# Refining a helical minibinder against an Aquabacterium outer membrane protein

The binder covers a largely hydrophobic stretch of β-strands, with charged residues along one edge, on an Aquabacterium outer membrane protein with a β-barrel domain. It is 80 residues long and lays two helices against this surface.

Target sequence: MMSVASAQLYLGGGMGQARLKLDCSDVVLCDKTDTGGKGYVGYQITPVLALEGTYFNFGKATRKGPGGSASLKSTAIGVGVAGRAEVYKRVTVVGRPGLVTVEAKGAVNAATLVGTSNSSTPQVYFGAAAEVALVKNVKGFAVAHFSKTELDGESGSVRLVTVGLQYGF

Starting binder: SRKELKRVLYRIVRALRRLFSFYLSIMRRILRRLLRRVEGKNPELARIIRRLLDNVDWIEDEFEEFMEELEERIEAIEEN

Backbone model:
């Protein structure tokens, strides 16, 4: 039975910190963090080039104001390319450019106003990672992903730093 | 050794910057070519492509900020 095709597939995921950064001149709390994560599948085309499909959970940013709160939750799904270069024994760096659709959900809960809103917008992403080969078919990684989210004409930057594992079939 | 660890970490940072520069250059080139092809023909698509180009510029700023933070932490690793 051929197993060459299974060696080209890989699956990975991790958890970490998501940071939402807004234009500070317009908000009371402009820089928030929360727990986030990613899950992805990849198909290795060459030793250095792969295609990937990725799900991102950018977490929930909550702003505090007099008499209430506002929040923004963001997730994304996208496709991209992973380029790999080995830089040291068992250590590889990975660049991940791609495109996502970012879904954002906002909520306001204040004494005089309660409301929700949502959006789905196309954005680019880029991930920068280091991978370490742990055992056969298993790599550990740390990655920083950068993208944007938008809601109601307001936009913010999202940074997701995760650690996790990758399994190659 | 702490000296070897710092050396490996700096090698990772340098490689990440090279990959970043290369991929963002390619993304810009492709997006600009697509924009020239659709500008005047499909205003909705042209607007989306311009927004994606703005995203690339923004991502470049955030990446450089992150890499600077990493370099400060690497430099702070004690070698004794």
């Amino acid at each position: 039975m051929m197993s060459v095709a299974s060696a080209q597939l890989y699956l990975g995921g991790g958890m970490g910190q998501a940071r939402l950064k807004l234009d500070c001149s317009d908000v009371v709390l402009c820089d928030k963090t929360d727990t986030g994560g990613k899950g992805y599948v990849g198909y290795q085309i060459t030793p250095v080039l792969a295609l990937e499909g990725t799900y991102f959970n950018f977490g929930k940013a909550t702003r505090k104001g007099p008499g209430g709160s506002a929040s923004l939750k963001s997730t994304a799904i996208g496709v991209g390319v992973a380029g790999r270069a080995e830089v040291y024994k068992r250590v590889t760096v990975v660049g991940r450019p791609g495109l996502v659709t970012v879904e954002a959900k906002g909520a306001v809960n204040a004494a005089t106003l309660v409301g929700t809103s949502n959006s789905s917008t196309p954005q680019v992403y880029f991930g920068a990672a280091a991978e370490v080969a742990l055992v056969k078919n298993v790599k550990g990684f740390a990655v920083a992903h950068f993208s944007k989210t938008e809601l109601d004409g307001e936009s913010g930057s999202v940074r997701l730093v995760t650690v996790g594992l990758q399994y190659g079939f | 050794s702490r000296k070897e660890l710092k050396r490996v970490l700096y090698r990772i940072v340098r490689a990440l910057r090279r990959l970043f520069s290369f991929y963002l250059s390619i993304m810009r080139r492709i997006l600009r070519r697509l924009l020239r092809r659709v500008e005047g023909k499909n205003p909705e698509l042209a607007r989306i492509i311009r927004r994606l180009l703005d995203n690339v510029d923004w991502i470049e700023d955030e990446f450089e900020e992150f890499m600077e933070e990493l370099e400060e932490r690497i430099e702070a690793i004690e070698e004794n």

All structures and changes in binding described here come from computation, and none has been checked by experiment. Each trial edits the binder and is compared with the parent sequence, the best design up to that point.

## Trial 1

Arg51Tyr and Glu62Lys, both in helix 2, are predicted to destabilize the complex severely. Arg51 forms a salt bridge with the target's Glu150 and a hydrogen bond to its Pro122 backbone; tyrosine instead hydrogen-bonds to Glu150 and Gln123. Lys62 loses the salt bridge to the target's Lys21, as does the binder's Glu65. Placing a positive charge near Lys21 may add repulsion, though the edits cannot be judged separately. Neither is kept.

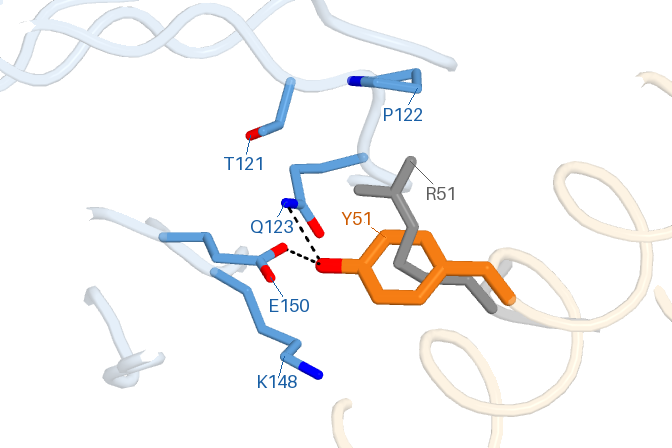
Arg51Tyr near the target's Pro122, Gln123 and Glu150, with the old side chain gray, the new one orange and target residues blue. Only one of the repeated predictions is pictured each time, with dashes for its possible hydrogen bonds; the text follows the consensus of the predictions, so the two can differ.

## Trial 2

Tyr23Ser and Leu24Phe, neighbors in helix 1, are expected to help. Serine gives up tyrosine's contacts with the target's Gly83 and Gly95 but stays against Pro97 and Phe126. Leu24 has no lasting contact, whereas phenylalanine reaches Phe126, and the binder's Phe20 extends to the target's Gly127 and Ala128. Shifting the aromatic ring along the helix may improve the fit. Both edits enter the parent sequence.

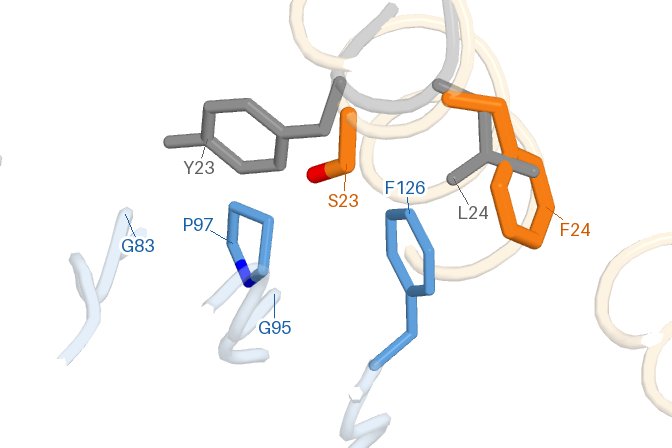
Tyr23Ser and Leu24Phe with the target's Gly83, Gly95, Pro97 and Phe126.

## Trial 3

For Ile12Tyr in helix 1 and Ile59Lys in helix 2, the predicted effect is strongly negative. Ile12 rests on the target's Val91 and Val93, and Ile59 among its Val124, Phe126, Phe146 and Ser147. The variant cannot be placed reliably, so its contacts are unknown. A bulky ring at the first site or a charge at the largely nonpolar second could be responsible. Both isoleucines stay.

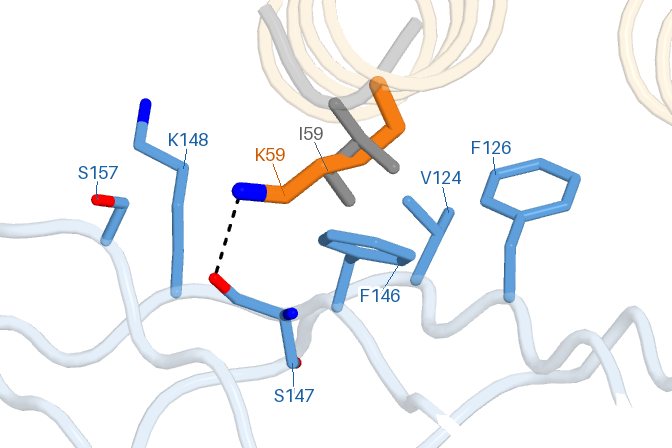
Ile59Lys among the target's Val124, Phe126, Phe146 and Ser147.

## Trial 4

Val56Trp with Ile59Val, in helix 2, leaves predicted binding about the same. Tryptophan adds the target's Pro97 to valine's contacts with Val124 and Phe126. However, the shorter Val59 only grazes the target, and the binder's Phe24 loses Phe126. Gains and losses may cancel, and the parent sequence stands.

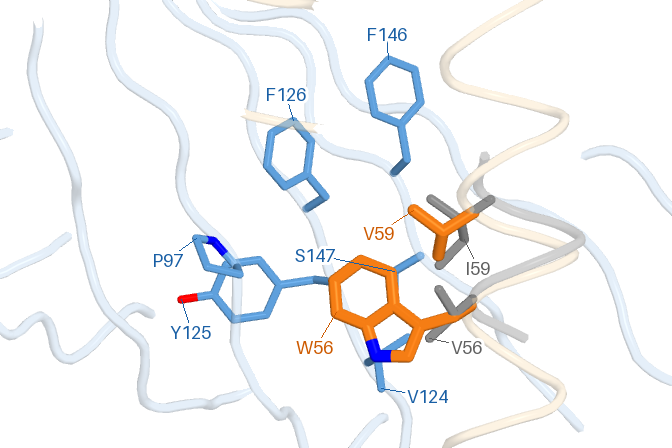
Ile59Val and Val56Trp near the target's Pro97, Val124, Phe126 and Phe146.

## Trial 5

Trp58Glu, in helix 2, is predicted to stabilize the complex. Tryptophan leans on the target's Ser157, while glutamate forms a salt bridge with its Lys148. The binder's Glu62 now meets Ser157. At this polar edge, a complementary charge appears more useful than a large ring. The edit is carried forward.

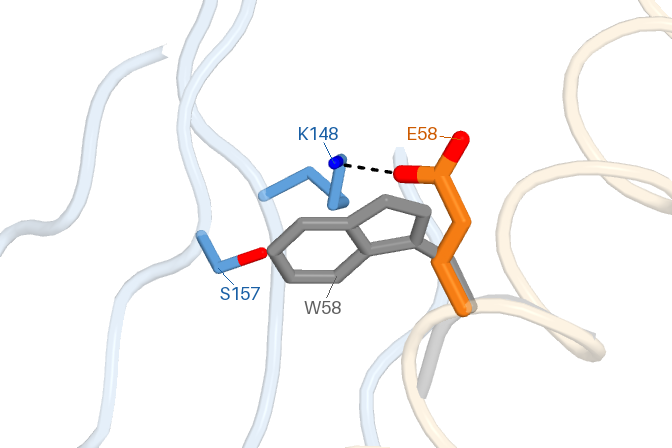
Trp58Glu beside the target's Lys148 and Ser157.

## Trial 6

Leu16Met, in helix 1, has a neutral predicted effect. Methionine preserves leucine's contacts with the target's Val93 and Ala128 and extends to Ala129 and Ala130. Either hydrophobic side chain seems to serve, and the longer reach brings no evident gain. Leucine remains.

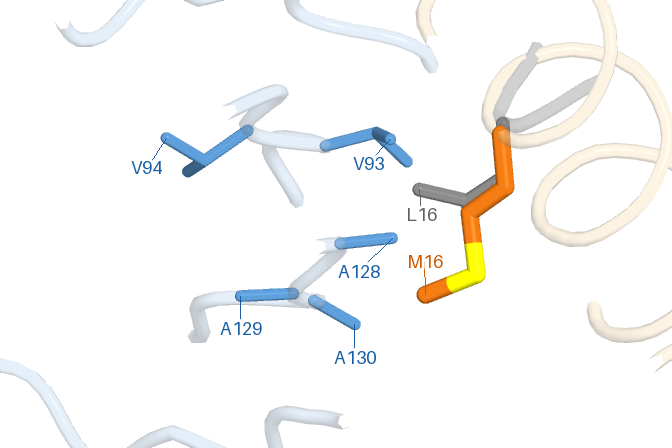
Leu16Met against the target's Val93, Ala128, Ala129 and Ala130.

## Trial 7

Phe24Pro, in helix 1, is expected to hurt. Phenylalanine lies against the target's Phe126, but proline makes no persistent contact, and the binder's Met27 and Val56 also lose Phe126. Proline lacks a backbone amide hydrogen and tends to bend helices, so the cost may reflect distortion as well as the missing ring. The edit is dropped.

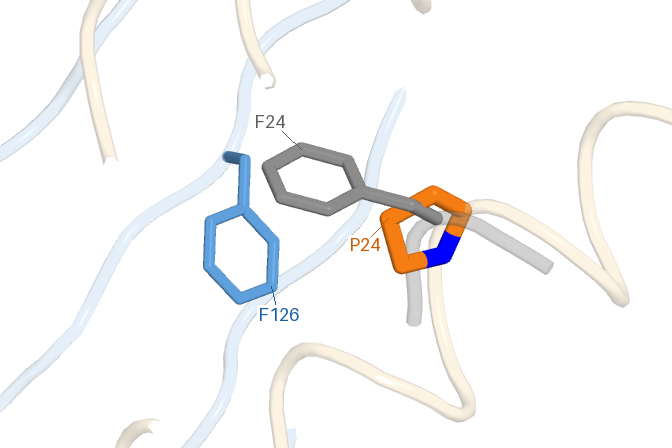
Phe24Pro next to the target's Phe126.

## Trial 8

With Leu19Met in helix 1, predicted stability is essentially unchanged. Leucine covers the target's Val93, Val94 and Gly95; methionine also reaches Gly83 and Arg84. The cost of ordering a more flexible side chain may offset the wider coverage. The parent sequence keeps leucine.

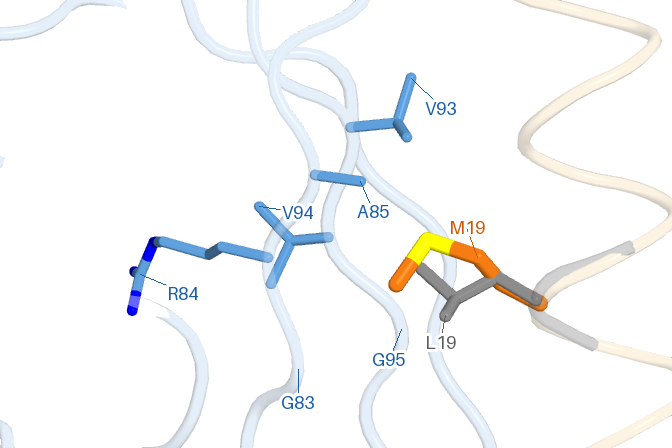
Leu19Met over the target's Gly83, Arg84, Val93, Val94 and Gly95.

## Trial 9

Glu58Gln and Glu62His, in helix 2, are expected neither to help nor to hurt. Gln58 replaces the salt bridge to the target's Lys148 with a hydrogen bond. His62 loses the target's Lys21 and Ser157, keeps Phe146 and gains Arg159. These salt bridges thus seem replaceable, which suggests that losing the Glu62 bridge does not by itself explain trial 1. Both glutamates are retained.

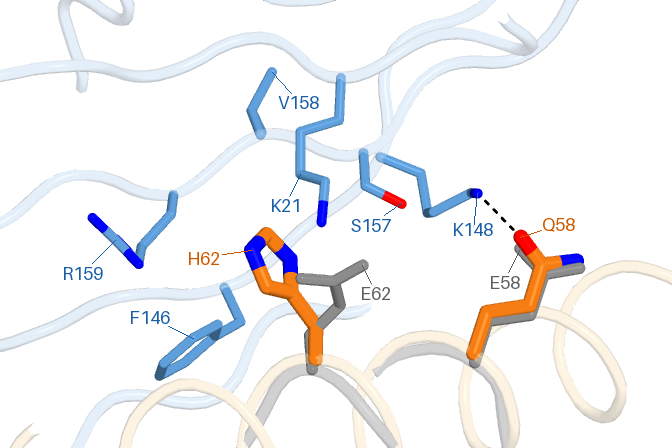
Glu62His and Glu58Gln near the target's Lys21, Phe146, Lys148 and Arg159.

## Trial 10

Leu19Val in helix 1 and Ile59Val in helix 2 make little predicted difference. Val19 loses the target's Val93 and Val94, touching only Gly95. Val59 loses Val124 and Lys148 but holds Phe126, Phe146 and Ser147. Both sites appear to tolerate a smaller aliphatic residue, although the thinner contacts do not explain why. Neither edit is adopted.

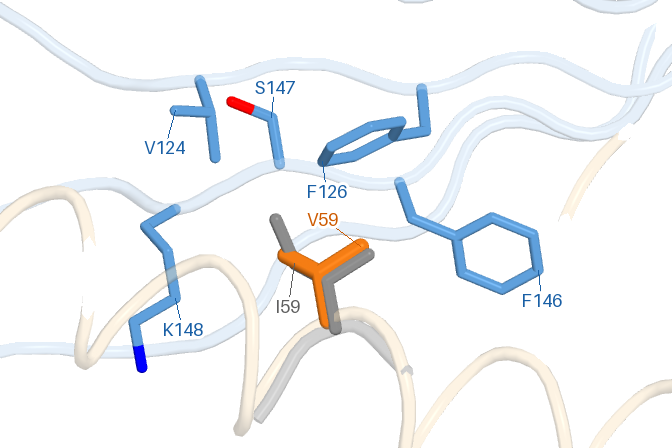
Ile59Val with the target's Val124, Phe126, Phe146, Ser147 and Lys148.

## Trial 11

The predicted effect of Phe24Tyr in helix 1 and Phe63Met in helix 2 is negative. Tyr24 only brushes the target's Phe126, where phenylalanine sits firmly. Met63 keeps the target's Phe146 and adds Ala128, while the binder's Phe20 loses Gly127 and Ala128. A weaker hold on Phe126 would echo trial 7, but removing the ring at 63 may also matter. The parent sequence is unchanged.

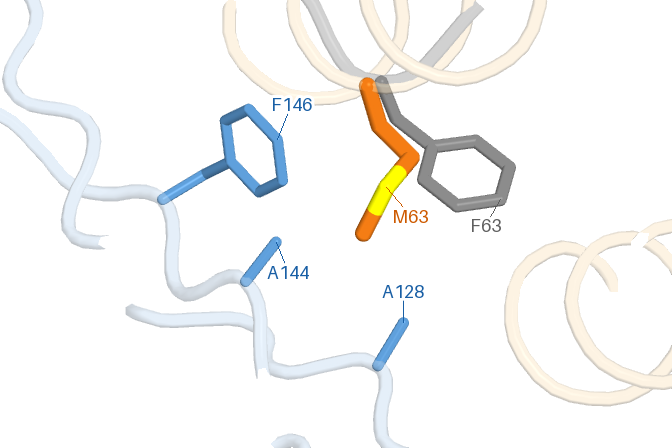
Phe63Met beside the target's Ala128, Ala144 and Phe146.

## Trial 12

Ala15Leu in helix 1 and Ile59Phe in helix 2 are expected to hurt badly. Ala15 sits against the target's Val93, and Ile59 fits among its Val124, Phe126, Phe146, Ser147 and Lys148. No dependable binding arrangement emerges for the variant. Both edits add bulk at the interface, so crowding at either site is plausible. Both are discarded.

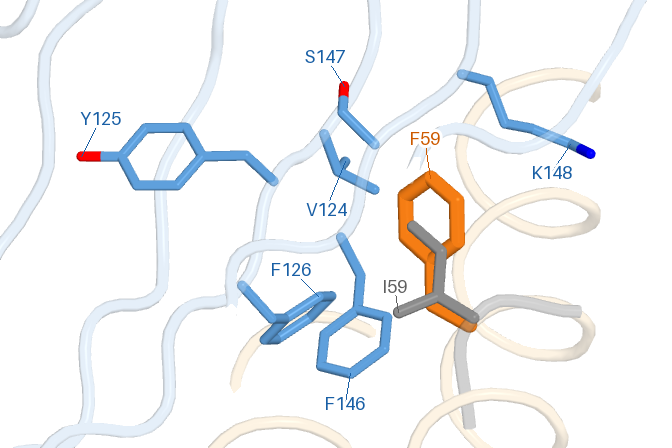
Ile59Phe amid the target's Val124, Phe126, Phe146 and Lys148.

## Trial 13

Lys3Arg, near the start of helix 1, is predicted to leave the complex about as stable as before. Neither side chain engages the target steadily, and the charge is conserved, so little change is unsurprising. Lysine stays.

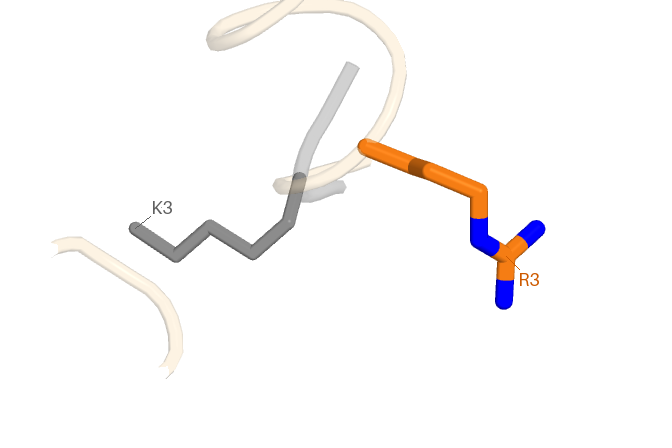
Lys3Arg, with no target residue near enough to be drawn.

## Trial 14

For Phe20Gln and Ile26Ala, both in helix 1, the predicted effect is positive. Phe20 spans the target's Phe126, Gly127, Ala128 and Phe146, whereas glutamine merely skims Phe126. Position 26 has no regular target contact before or after. In helix 2, Ile59 gains the target's Tyr125, Phe63 its Phe126 and Glu58 further contact with Lys148. Removing the ring may let that helix settle, but the contacts do not clearly explain the gain or assign it to either edit. Both join the parent sequence.

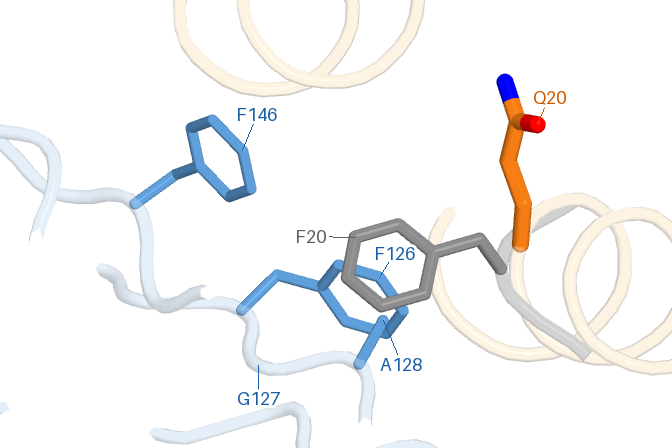
Phe20Gln near the target's Phe126, Gly127, Ala128 and Phe146.

## Trial 15

Ile59Phe with Phe63Trp, in helix 2, is predicted to destabilize the complex greatly. Phe59 touches the same target residues as isoleucine, and Trp63 adds Gly127 and Ala144 to phenylalanine's contacts. Nearby, however, the binder's Val56, Glu58 and Glu62 lose close contact with Val124, Lys148 and Ser157, respectively. The larger rings may prop the helix away from the strands. Ile59Phe also appears in trial 12, making it a suspect, though it is never tested alone. Neither edit is kept.

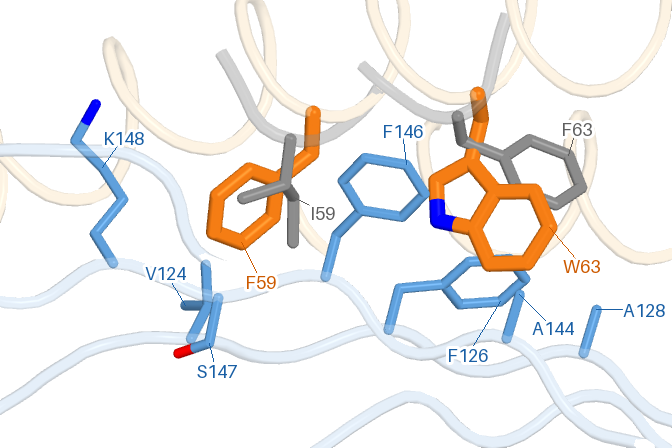
Ile59Phe and Phe63Trp against the target's Val124, Phe126, Ala128, Ala144 and Phe146.

## The resulting design

The best design comes from trial 14 and carries Phe20Gln, Tyr23Ser, Leu24Phe, Ile26Ala and Trp58Glu. It is predicted to bind far better than the starting design, with a confidently modelled interface.

Final binder: SRKELKRVLYRIVRALRRLQSFSFSAMRRILRRLLRRVEGKNPELARIIRRLLDNVDEIEDEFEEFMEELEERIEAIEEN

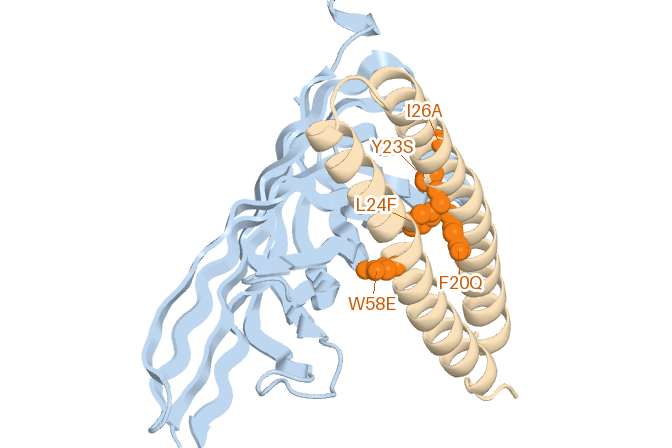
The whole final complex, with the target pale blue, the binder pale orange and side chains that differ from the start shown as orange spheres.

## What this target wants from a binder

The predictions favor modestly sized hydrophobic side chains along the strands. In helix 1, Ile12, Ala15, Leu16 and Leu19 surround the target's Val93, with methionine tolerated at 16 or 19. Phenylalanine at 24 meets the target's Phe126, and is favored alongside serine at 23 and, in combination with Ala26, glutamine at 20. In helix 2, position 59 suits isoleucine or valine near the target's Val124 and Phe146, while Phe63 and Phe66 also cover Phe146.

At the charged edge, the predictions favor acidic or polar residues. Glutamate at 58 pairs with the target's Lys148, and Glu62 and Glu65 with its Lys21, although Gln58 with His62 does about as well.

Proline at 24 is best avoided. Paired edits also warn, less specifically, against lysine at 59 or 62, tyrosine at 24 or 51, methionine at 63, and extra bulk at 12, 15, 59 or 63. Throughout, the predictions appear to favor a good fit over simply touching more of the target.